The binder covers a surface of the target made up of one face of a helix and the strand and loop residues beside it. The target is a CxxC motif-containing protein from Alkalibacter, possibly one domain of it, and the binder is a 115-residue nanobody (VHH). All structures and outcomes here are computed, and none has been checked by experiment.

Target sequence: MGEIKKYTCVVCPKGCSLLVEKTKDEIIVTGQKCPRGVVYGKTEMTDPRRVITSTVAVAGGKEPITSVKTTAGVPKAQIFDVMSTINSVHLKSPCKRGDVIIKNINGTGADLVVTRSC

Starting binder sequence: EVQLVESGGGLVQAGESLRLSCAASGSISEHNPMGWYRQPPGKQREGVAAILRYDRLMYAESVKGRFAISKANAKNTVYLQMNSLRPEDTAVYYCKVIINGVPYWGQGTQVTVSS

A model of the two together, with the target as the first chain:
Amino acid sequence: MGEIKKYTCVVCPKGCSLLVEKTKDEIIVTGQKCPRGVVYGKTEMTDPRRVITSTVAVAGGKEPITSVKTTAGVPKAQIFDVMSTINSVHLKSPCKRGDVIIKNINGTGADLVVTRSC
Amino acid sequence: EVQLVESGGGLVQAGESLRLSCAASGSISEHNPMGWYRQPPGKQREGVAAILRYDRLMYAESVKGRFAISKANAKNTVYLQMNSLRPEDTAVYYCKVIINGVPYWGQGTQVTVSS
């Protein structure tokens, strides 16, 4: 029996309600109003990814934390690990927006970067 | 050097409880994330619960409401209280600490839940 899930397509402002069915042989997407909805639905069913935004500790700065993000989406299944790694980071001031803190975080292909100078 | 020693695993019946402990030694601080992972038979290791910086808690969806993670900072120890255990919770449970991006793992403790 196939797996069926509903997603709201966030590719454009239309917000199509997608119905995605996964069987052993194929993934079928319906409810889309453009071809990008099919790609979105298949990706969400098979390899969901999320850009992570968070904070890290800062020593010697104006504030004890600064903001960070991943430069690309990380696999949803790896978010637990990526969040744990981010929360282990201690930076020293000064730090500049765009600085790479960790390259290829947790082997995801994404980097962890500063989003607010500290 | 950081060392992690897990204890508290064993064989229990479905519906029972176990409490795992992980004592950490070496150069760690109370601010380093600590947590639990498990590897079920024939499956990949997965995250279970973690205490992040500022005592933020993170749980896998499959254990929310049944498992509780806590810590005793004076002892560098984290605990995993596992209630309402199910056969699918059977796994080797590993303690992990992350120090500035570098993970350190314990040797693991077996938890077996019979039906």

Residues are numbered sequentially along each chain, not by an antibody scheme. The target helix spans Phe80 to Ser88, and the starting binder meets it with all three CDRs and the framework. Binder Tyr37, Ala50 and Met58 gather around target Phe80, while binder Tyr37 and Lys96 make a hydrogen bond and a salt bridge, respectively, to target Asp81. Each variant is compared with the baseline, the best design up to that point.

Leu52Tyr alters a CDR2 residue that rests against Asn87 of the target helix. Following this mutation, the binder is predicted to bind much less tightly. No reliable bound arrangement emerges, so new contacts cannot be assigned. The long, rigid ring may not fit where the leucine lies, and the starting design remains the baseline.

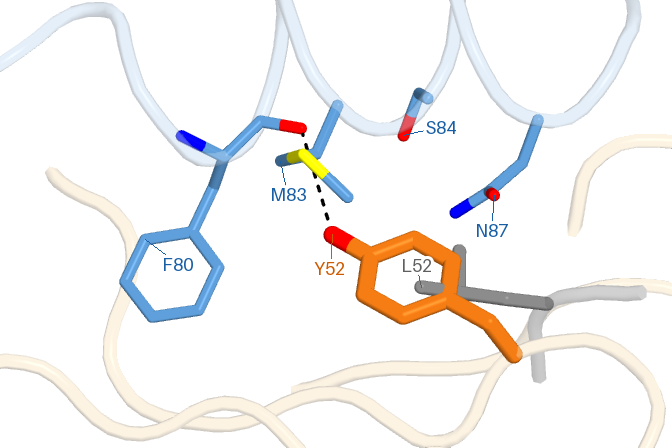
Leu52Tyr near target Phe80, Met83, Ser84 and Asn87, with the old side chain in gray, the new one in orange and target residues in blue. Here and below, any dashes link polar atoms that lie close in one sampled model; only those that persist from model to model count as bonds in the text.

Gly101Ala adds a methyl group in CDR3, where the glycine backbone hydrogen-bonds to target Ser88. The binder is now predicted to bind the target more readily. Alanine keeps the same hydrogen bond and may steady it by restricting the backbone. Later models also place it against target Ile102, which could contribute. The mutation is carried forward.

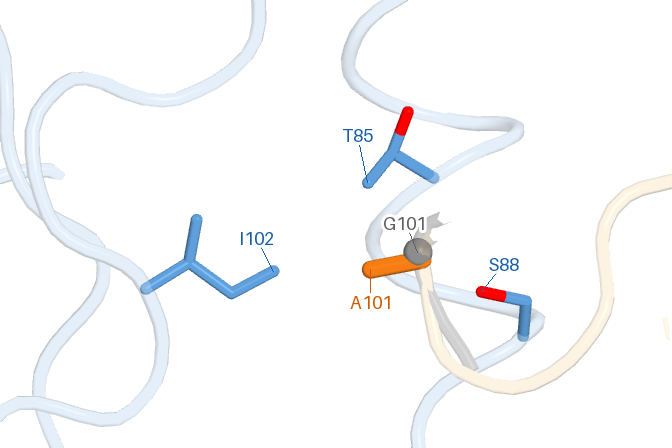
Gly101Ala with target Thr85, Ser88 and Ile102.

Arg56Ile replaces a CDR2 arginine that only grazes target Met83. When isoleucine is put here, predicted affinity holds. The new residue makes no lasting contact, suggesting that the arginine contributes little, and the baseline is unchanged.

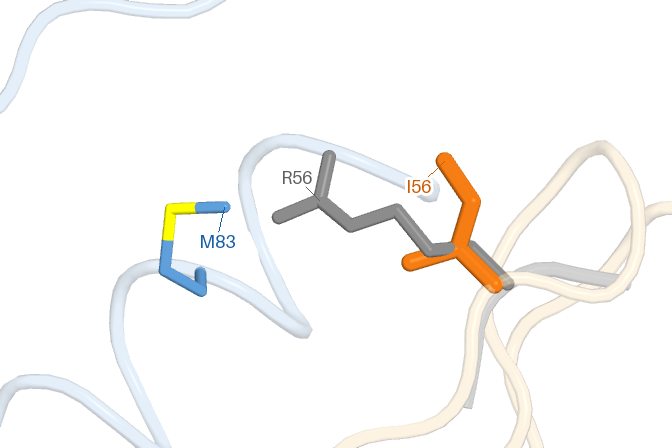
Arg56Ile with target Met83.

Arg53Phe changes a CDR2 residue that lies against target Ala57 and hydrogen-bonds to the backbone of target Asn87 and Val89. Computationally, this variant compares unfavorably with the baseline and is set aside. The phenylalanine touches target Val56, Ala57, Ile65 and Asn87, but the hydrogen bonds are gone. A rigid ring may sit awkwardly between strand and helix, with its added packing failing to make up for the polar contacts.

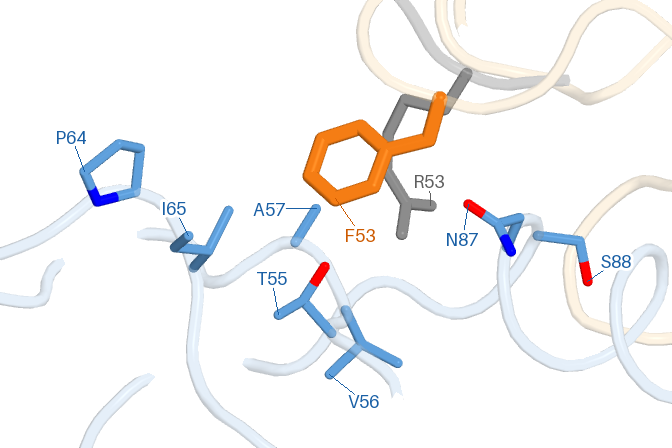
Arg53Phe among target Val56, Ala57, Ile65 and Asn87.

Pro33Val falls in CDR1, where the proline contacts target Asn87 and Ser88. Taken on its own, it appears to favor binding strongly in the prediction. Valine keeps both contacts and adds target Ser84. Elsewhere, binder His31 comes to rest on target His90, and binder Arg53 leaves target Ala57. A compact, branched side chain probably fits this face of the helix better, and removing the proline may let the loop settle. This variant, with Val33 and Ala101, becomes the baseline.

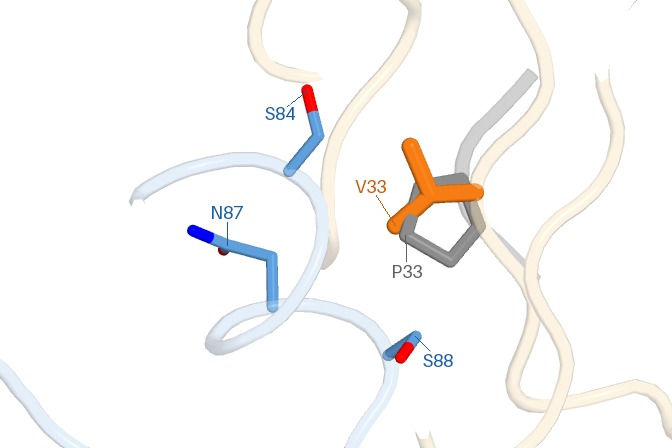
Pro33Val with target Ser84, Asn87 and Ser88.

Arg53Leu removes an arginine that, in this baseline, hydrogen-bonds to the backbone of target Thr55 and Asn87 and lies against target Val56 and Asn87. Following the mutation, the binder is expected to bind about as tightly as before. Leucine keeps both packing partners and bonds to Asn87 through its own backbone, while binder Tyr54 gains contact with target Ile65. The charge thus seems dispensable, and the earlier phenylalanine may have suffered from its shape or from lacking any hydrogen bond, although it was tested on a different baseline. Arg53 is retained.

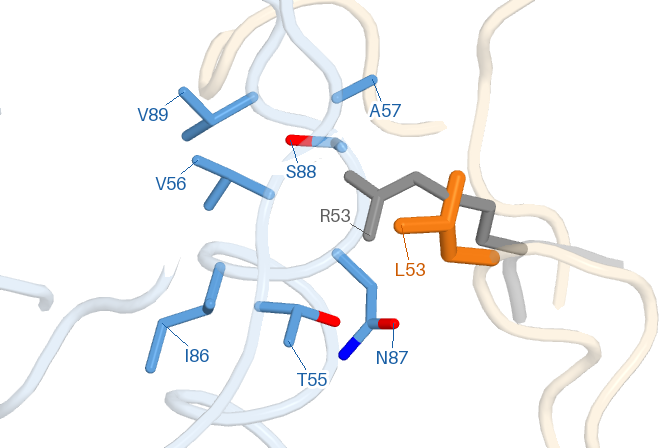
Arg53Leu among target Thr55, Val56 and Asn87.

Leu52Ser puts a small polar residue in place of the leucine that leans on target Asn87. The binder is now predicted to bind less readily, and the mutation is dropped. Serine hardly reaches Asn87, and binder Arg53 loses its bond to target Thr55 and its packing with target Val56 and Asn87. Binder Arg56 forms hydrogen bonds to target Thr55 and Asn87, and binder Met58 reaches target Ser84, apparently without compensating. The leucine probably both covers the helix and helps position its neighbor.

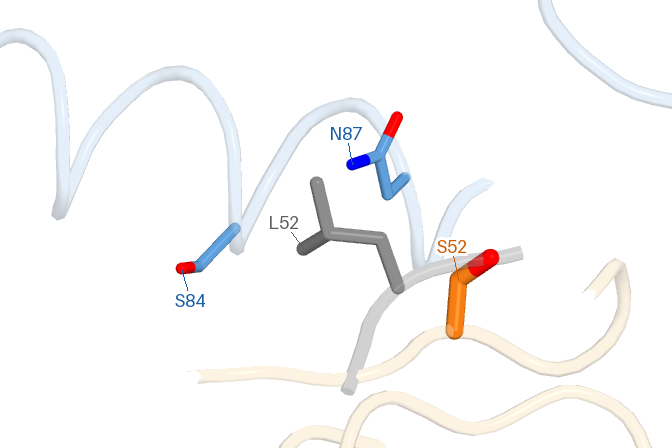
Leu52Ser with target Ser84 and Asn87.

Ser29Ala removes a hydroxyl from a CDR1 residue that has no persistent contact with the target. With alanine here, computed affinity holds. The alanine also stays clear of the target, and binder Ile98 loses contact with target Thr85 at no evident cost. The baseline stands.

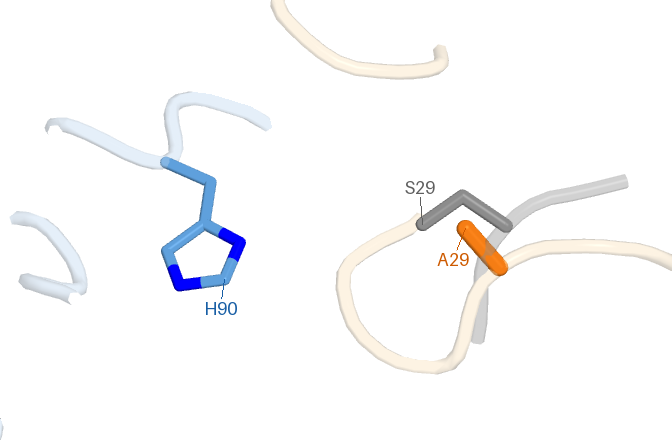
Ser29Ala with target His90.

Ile98Leu moves the branch point of a CDR3 side chain that spans target Ser84, Thr85 and Ser88. In the computation, this variant binds comparably to the baseline. Leucine touches only Ser84, and binder Ala101 loses contact with target Ile102. The contacts do not explain why these losses are tolerated. Ile98 is kept.

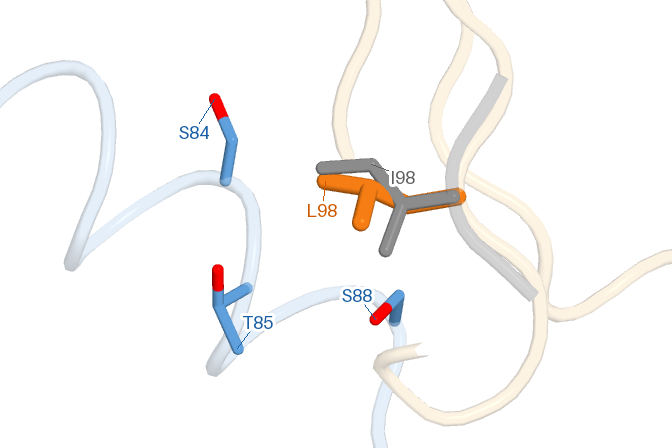
Ile98Leu with target Ser84, Thr85 and Ser88.

Tyr54Phe removes the hydroxyl from a CDR2 ring that brushes target Ile65. By itself, the mutation appears neutral for predicted binding and is not adopted. Phenylalanine makes the same marginal contact, so the hydroxyl seems to play no part.

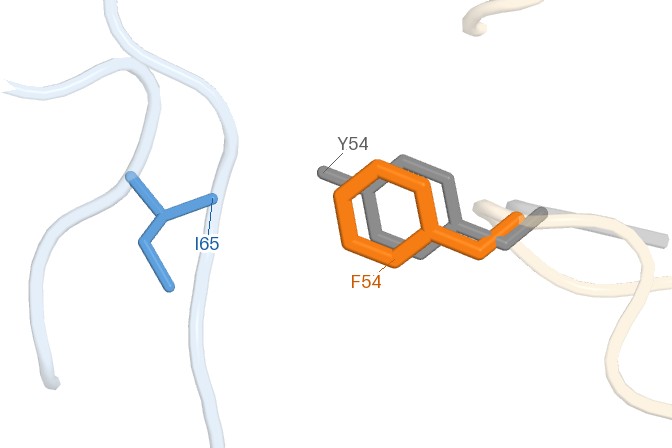
Tyr54Phe with target Ile65.

Arg56Lys keeps the positive charge at a position that now only skims target Asn87. After this exchange, the binder is expected to bind as tightly as the baseline, which stays in place. Lysine, like isoleucine earlier, finds no stable partner, consistent with a peripheral position.

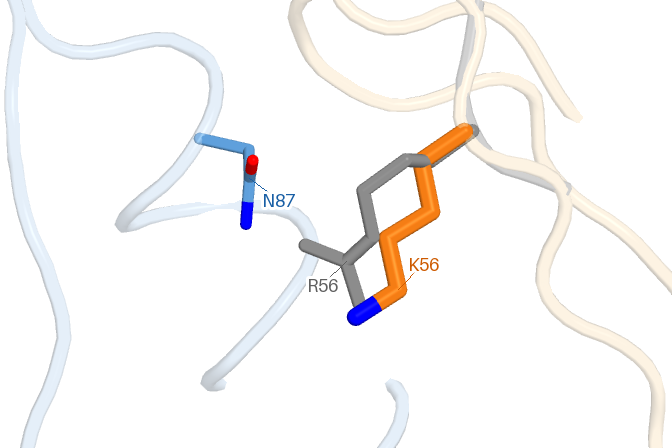
Arg56Lys with target Asn87.

Leu52Gly removes altogether the side chain that sits against target Asn87. The modelled binder now binds less readily, so Leu52 stays. Glycine makes no sustained contact, and binder Arg53 trades its packing with target Asn87 for target Ala57. Binder Arg56 again bonds to target Thr55 and Asn87 without rescuing the result. Together with the serine and tyrosine variants, this suggests that the site suits a medium-sized aliphatic residue.

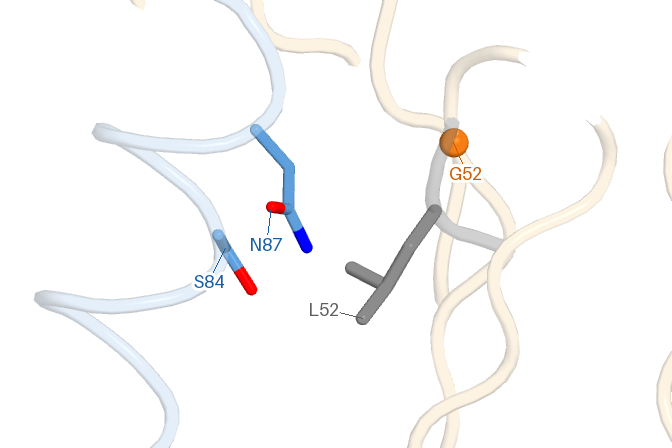
Leu52Gly with target Ser84 and Asn87.

Tyr59Gly deletes a CDR2 ring that has no regular contact with the target. When glycine is introduced, predicted affinity holds, and the baseline is unchanged. The glycine comes just within reach of target Phe80. The ring seems unnecessary for the interface, though this says little about its role in the stability of the nanobody.

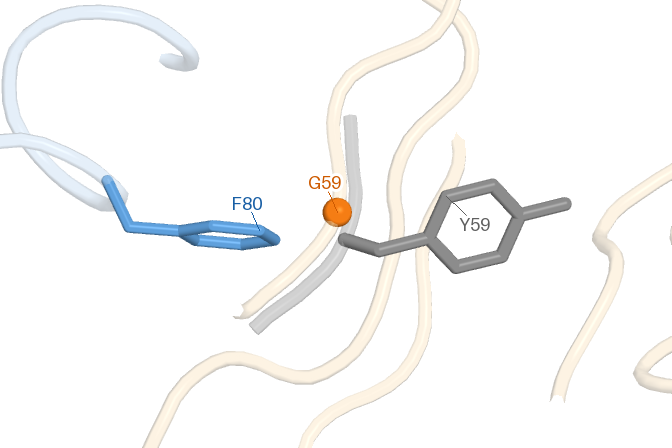
Tyr59Gly with target Phe80.

Val33His places an imidazole ring where valine contacts target Ser84, Asn87 and Ser88. Computationally, this variant compares very unfavorably with the baseline and is discarded. Histidine retains only Ser84, and binder Ala101 parts from target Ile102. The larger, polar ring probably cannot nestle against the helix as valine does.

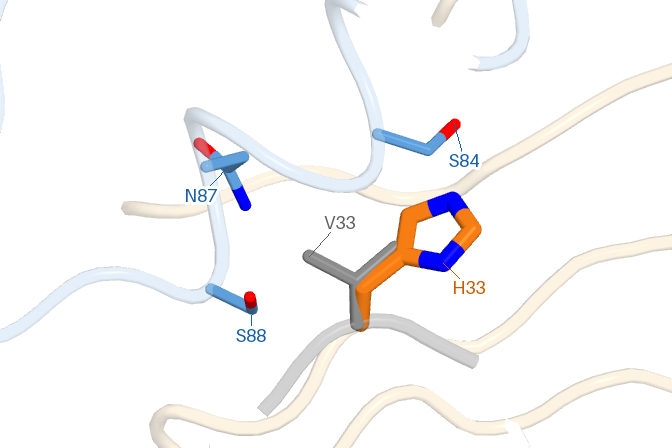
Val33His with target Ser84, Asn87 and Ser88.

His31Tyr changes the CDR1 residue that rests on target His90. Taken alone, it appears to leave predicted binding unchanged and is not carried forward. Tyrosine does not engage the target, and binder Ile98 loses contact with target Thr85. The pairing of the two histidines is therefore unlikely to be the main source of the gain from Pro33Val.

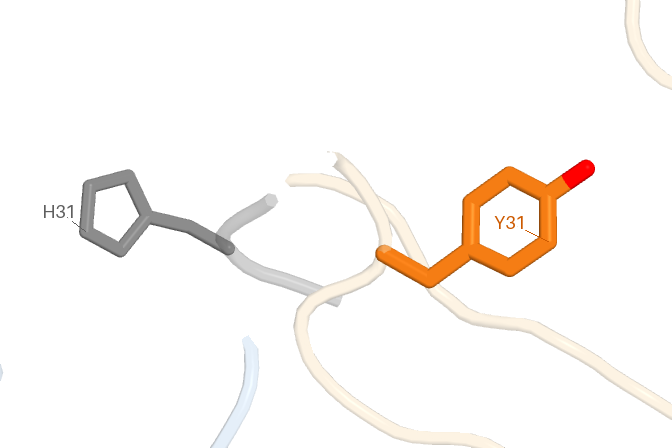
His31Tyr, with the old binder laid onto the new pose and no target residue close enough to be drawn.

Val33Leu lengthens by one carbon the side chain that meets target Ser84, Asn87 and Ser88, while keeping it hydrophobic. Following this mutation, the binder is predicted to bind far less tightly. Leucine touches only Ser84, and the binder shifts on the target. Binder His31 leaves target His90, and binder Arg53 loses target Thr55 and Val56. In the shifted pose, binder Asn32 hydrogen-bonds to target Ser88, and binder Lys43 forms a salt bridge with target Glu3 but also approaches the like-charged target Lys5. Since histidine and leucine both fare badly, size and shape seem to matter more here than polarity. Val33 is retained.

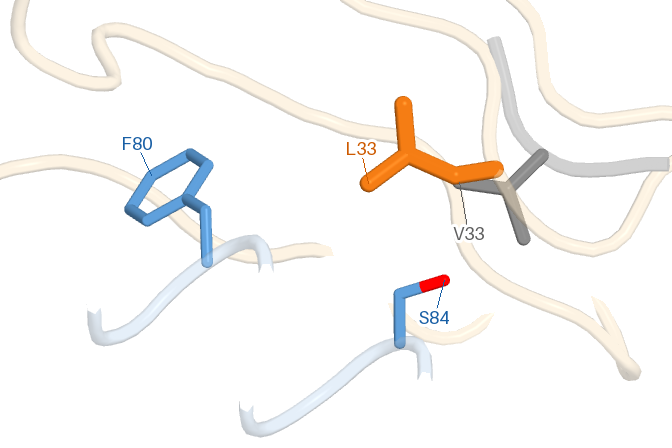
Val33Leu with target Phe80 and Ser84, with the old binder laid onto the new pose.

The best design overall carries Pro33Val and Gly101Ala. It is predicted to bind far better than the starting binder, and its interface is modelled with confidence.

Final binder sequence: EVQLVESGGGLVQAGESLRLSCAASGSISEHNVMGWYRQPPGKQREGVAAILRYDRLMYAESVKGRFAISKANAKNTVYLQMNSLRPEDTAVYYCKVIINAVPYWGQGTQVTVSS

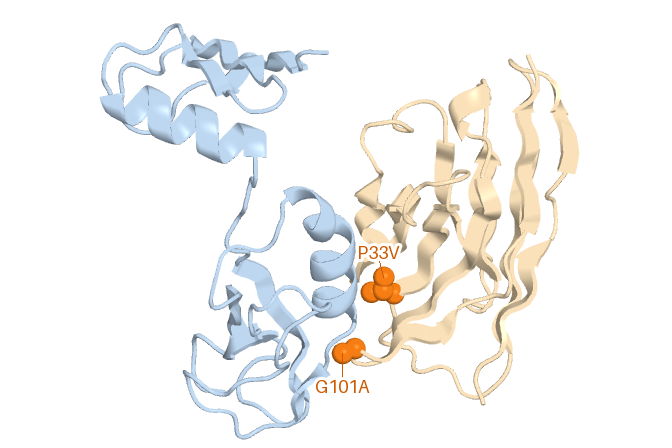
The final complex, with the target in pale blue, the binder in pale orange and the side chains that differ from the start as orange spheres.

For this target, the predictions favor compact, mostly aliphatic side chains fitted closely against the helix at Ser84, Asn87 and Ser88. Binder position 33 is the most selective about fit: valine clearly surpasses proline, whereas leucine and histidine are strongly disfavored. Binder position 52 favors leucine against target Asn87, and shrinking it to serine or glycine or enlarging it to tyrosine should be avoided. Binder position 101 favors alanine over glycine, with its backbone bonded to target Ser88. Binder position 53 accepts arginine or leucine, both of which keep a hydrogen bond to target Asn87, but disfavors phenylalanine. Binder position 98 accepts isoleucine or leucine.

In the final model, binder Tyr37, Ala50 and Met58 still cover target Phe80, Tyr37 bonds to target Asp81, and binder Asn100 bonds to the backbone of target Ser88 and His90. These residues were not varied, so their preferences are unknown. Binder positions 29, 31, 54, 56 and 59 tolerate the mutations tried but yield no predicted gain. The predictions also caution against counting on new contacts at the edges when they come at the expense of close packing on the helix.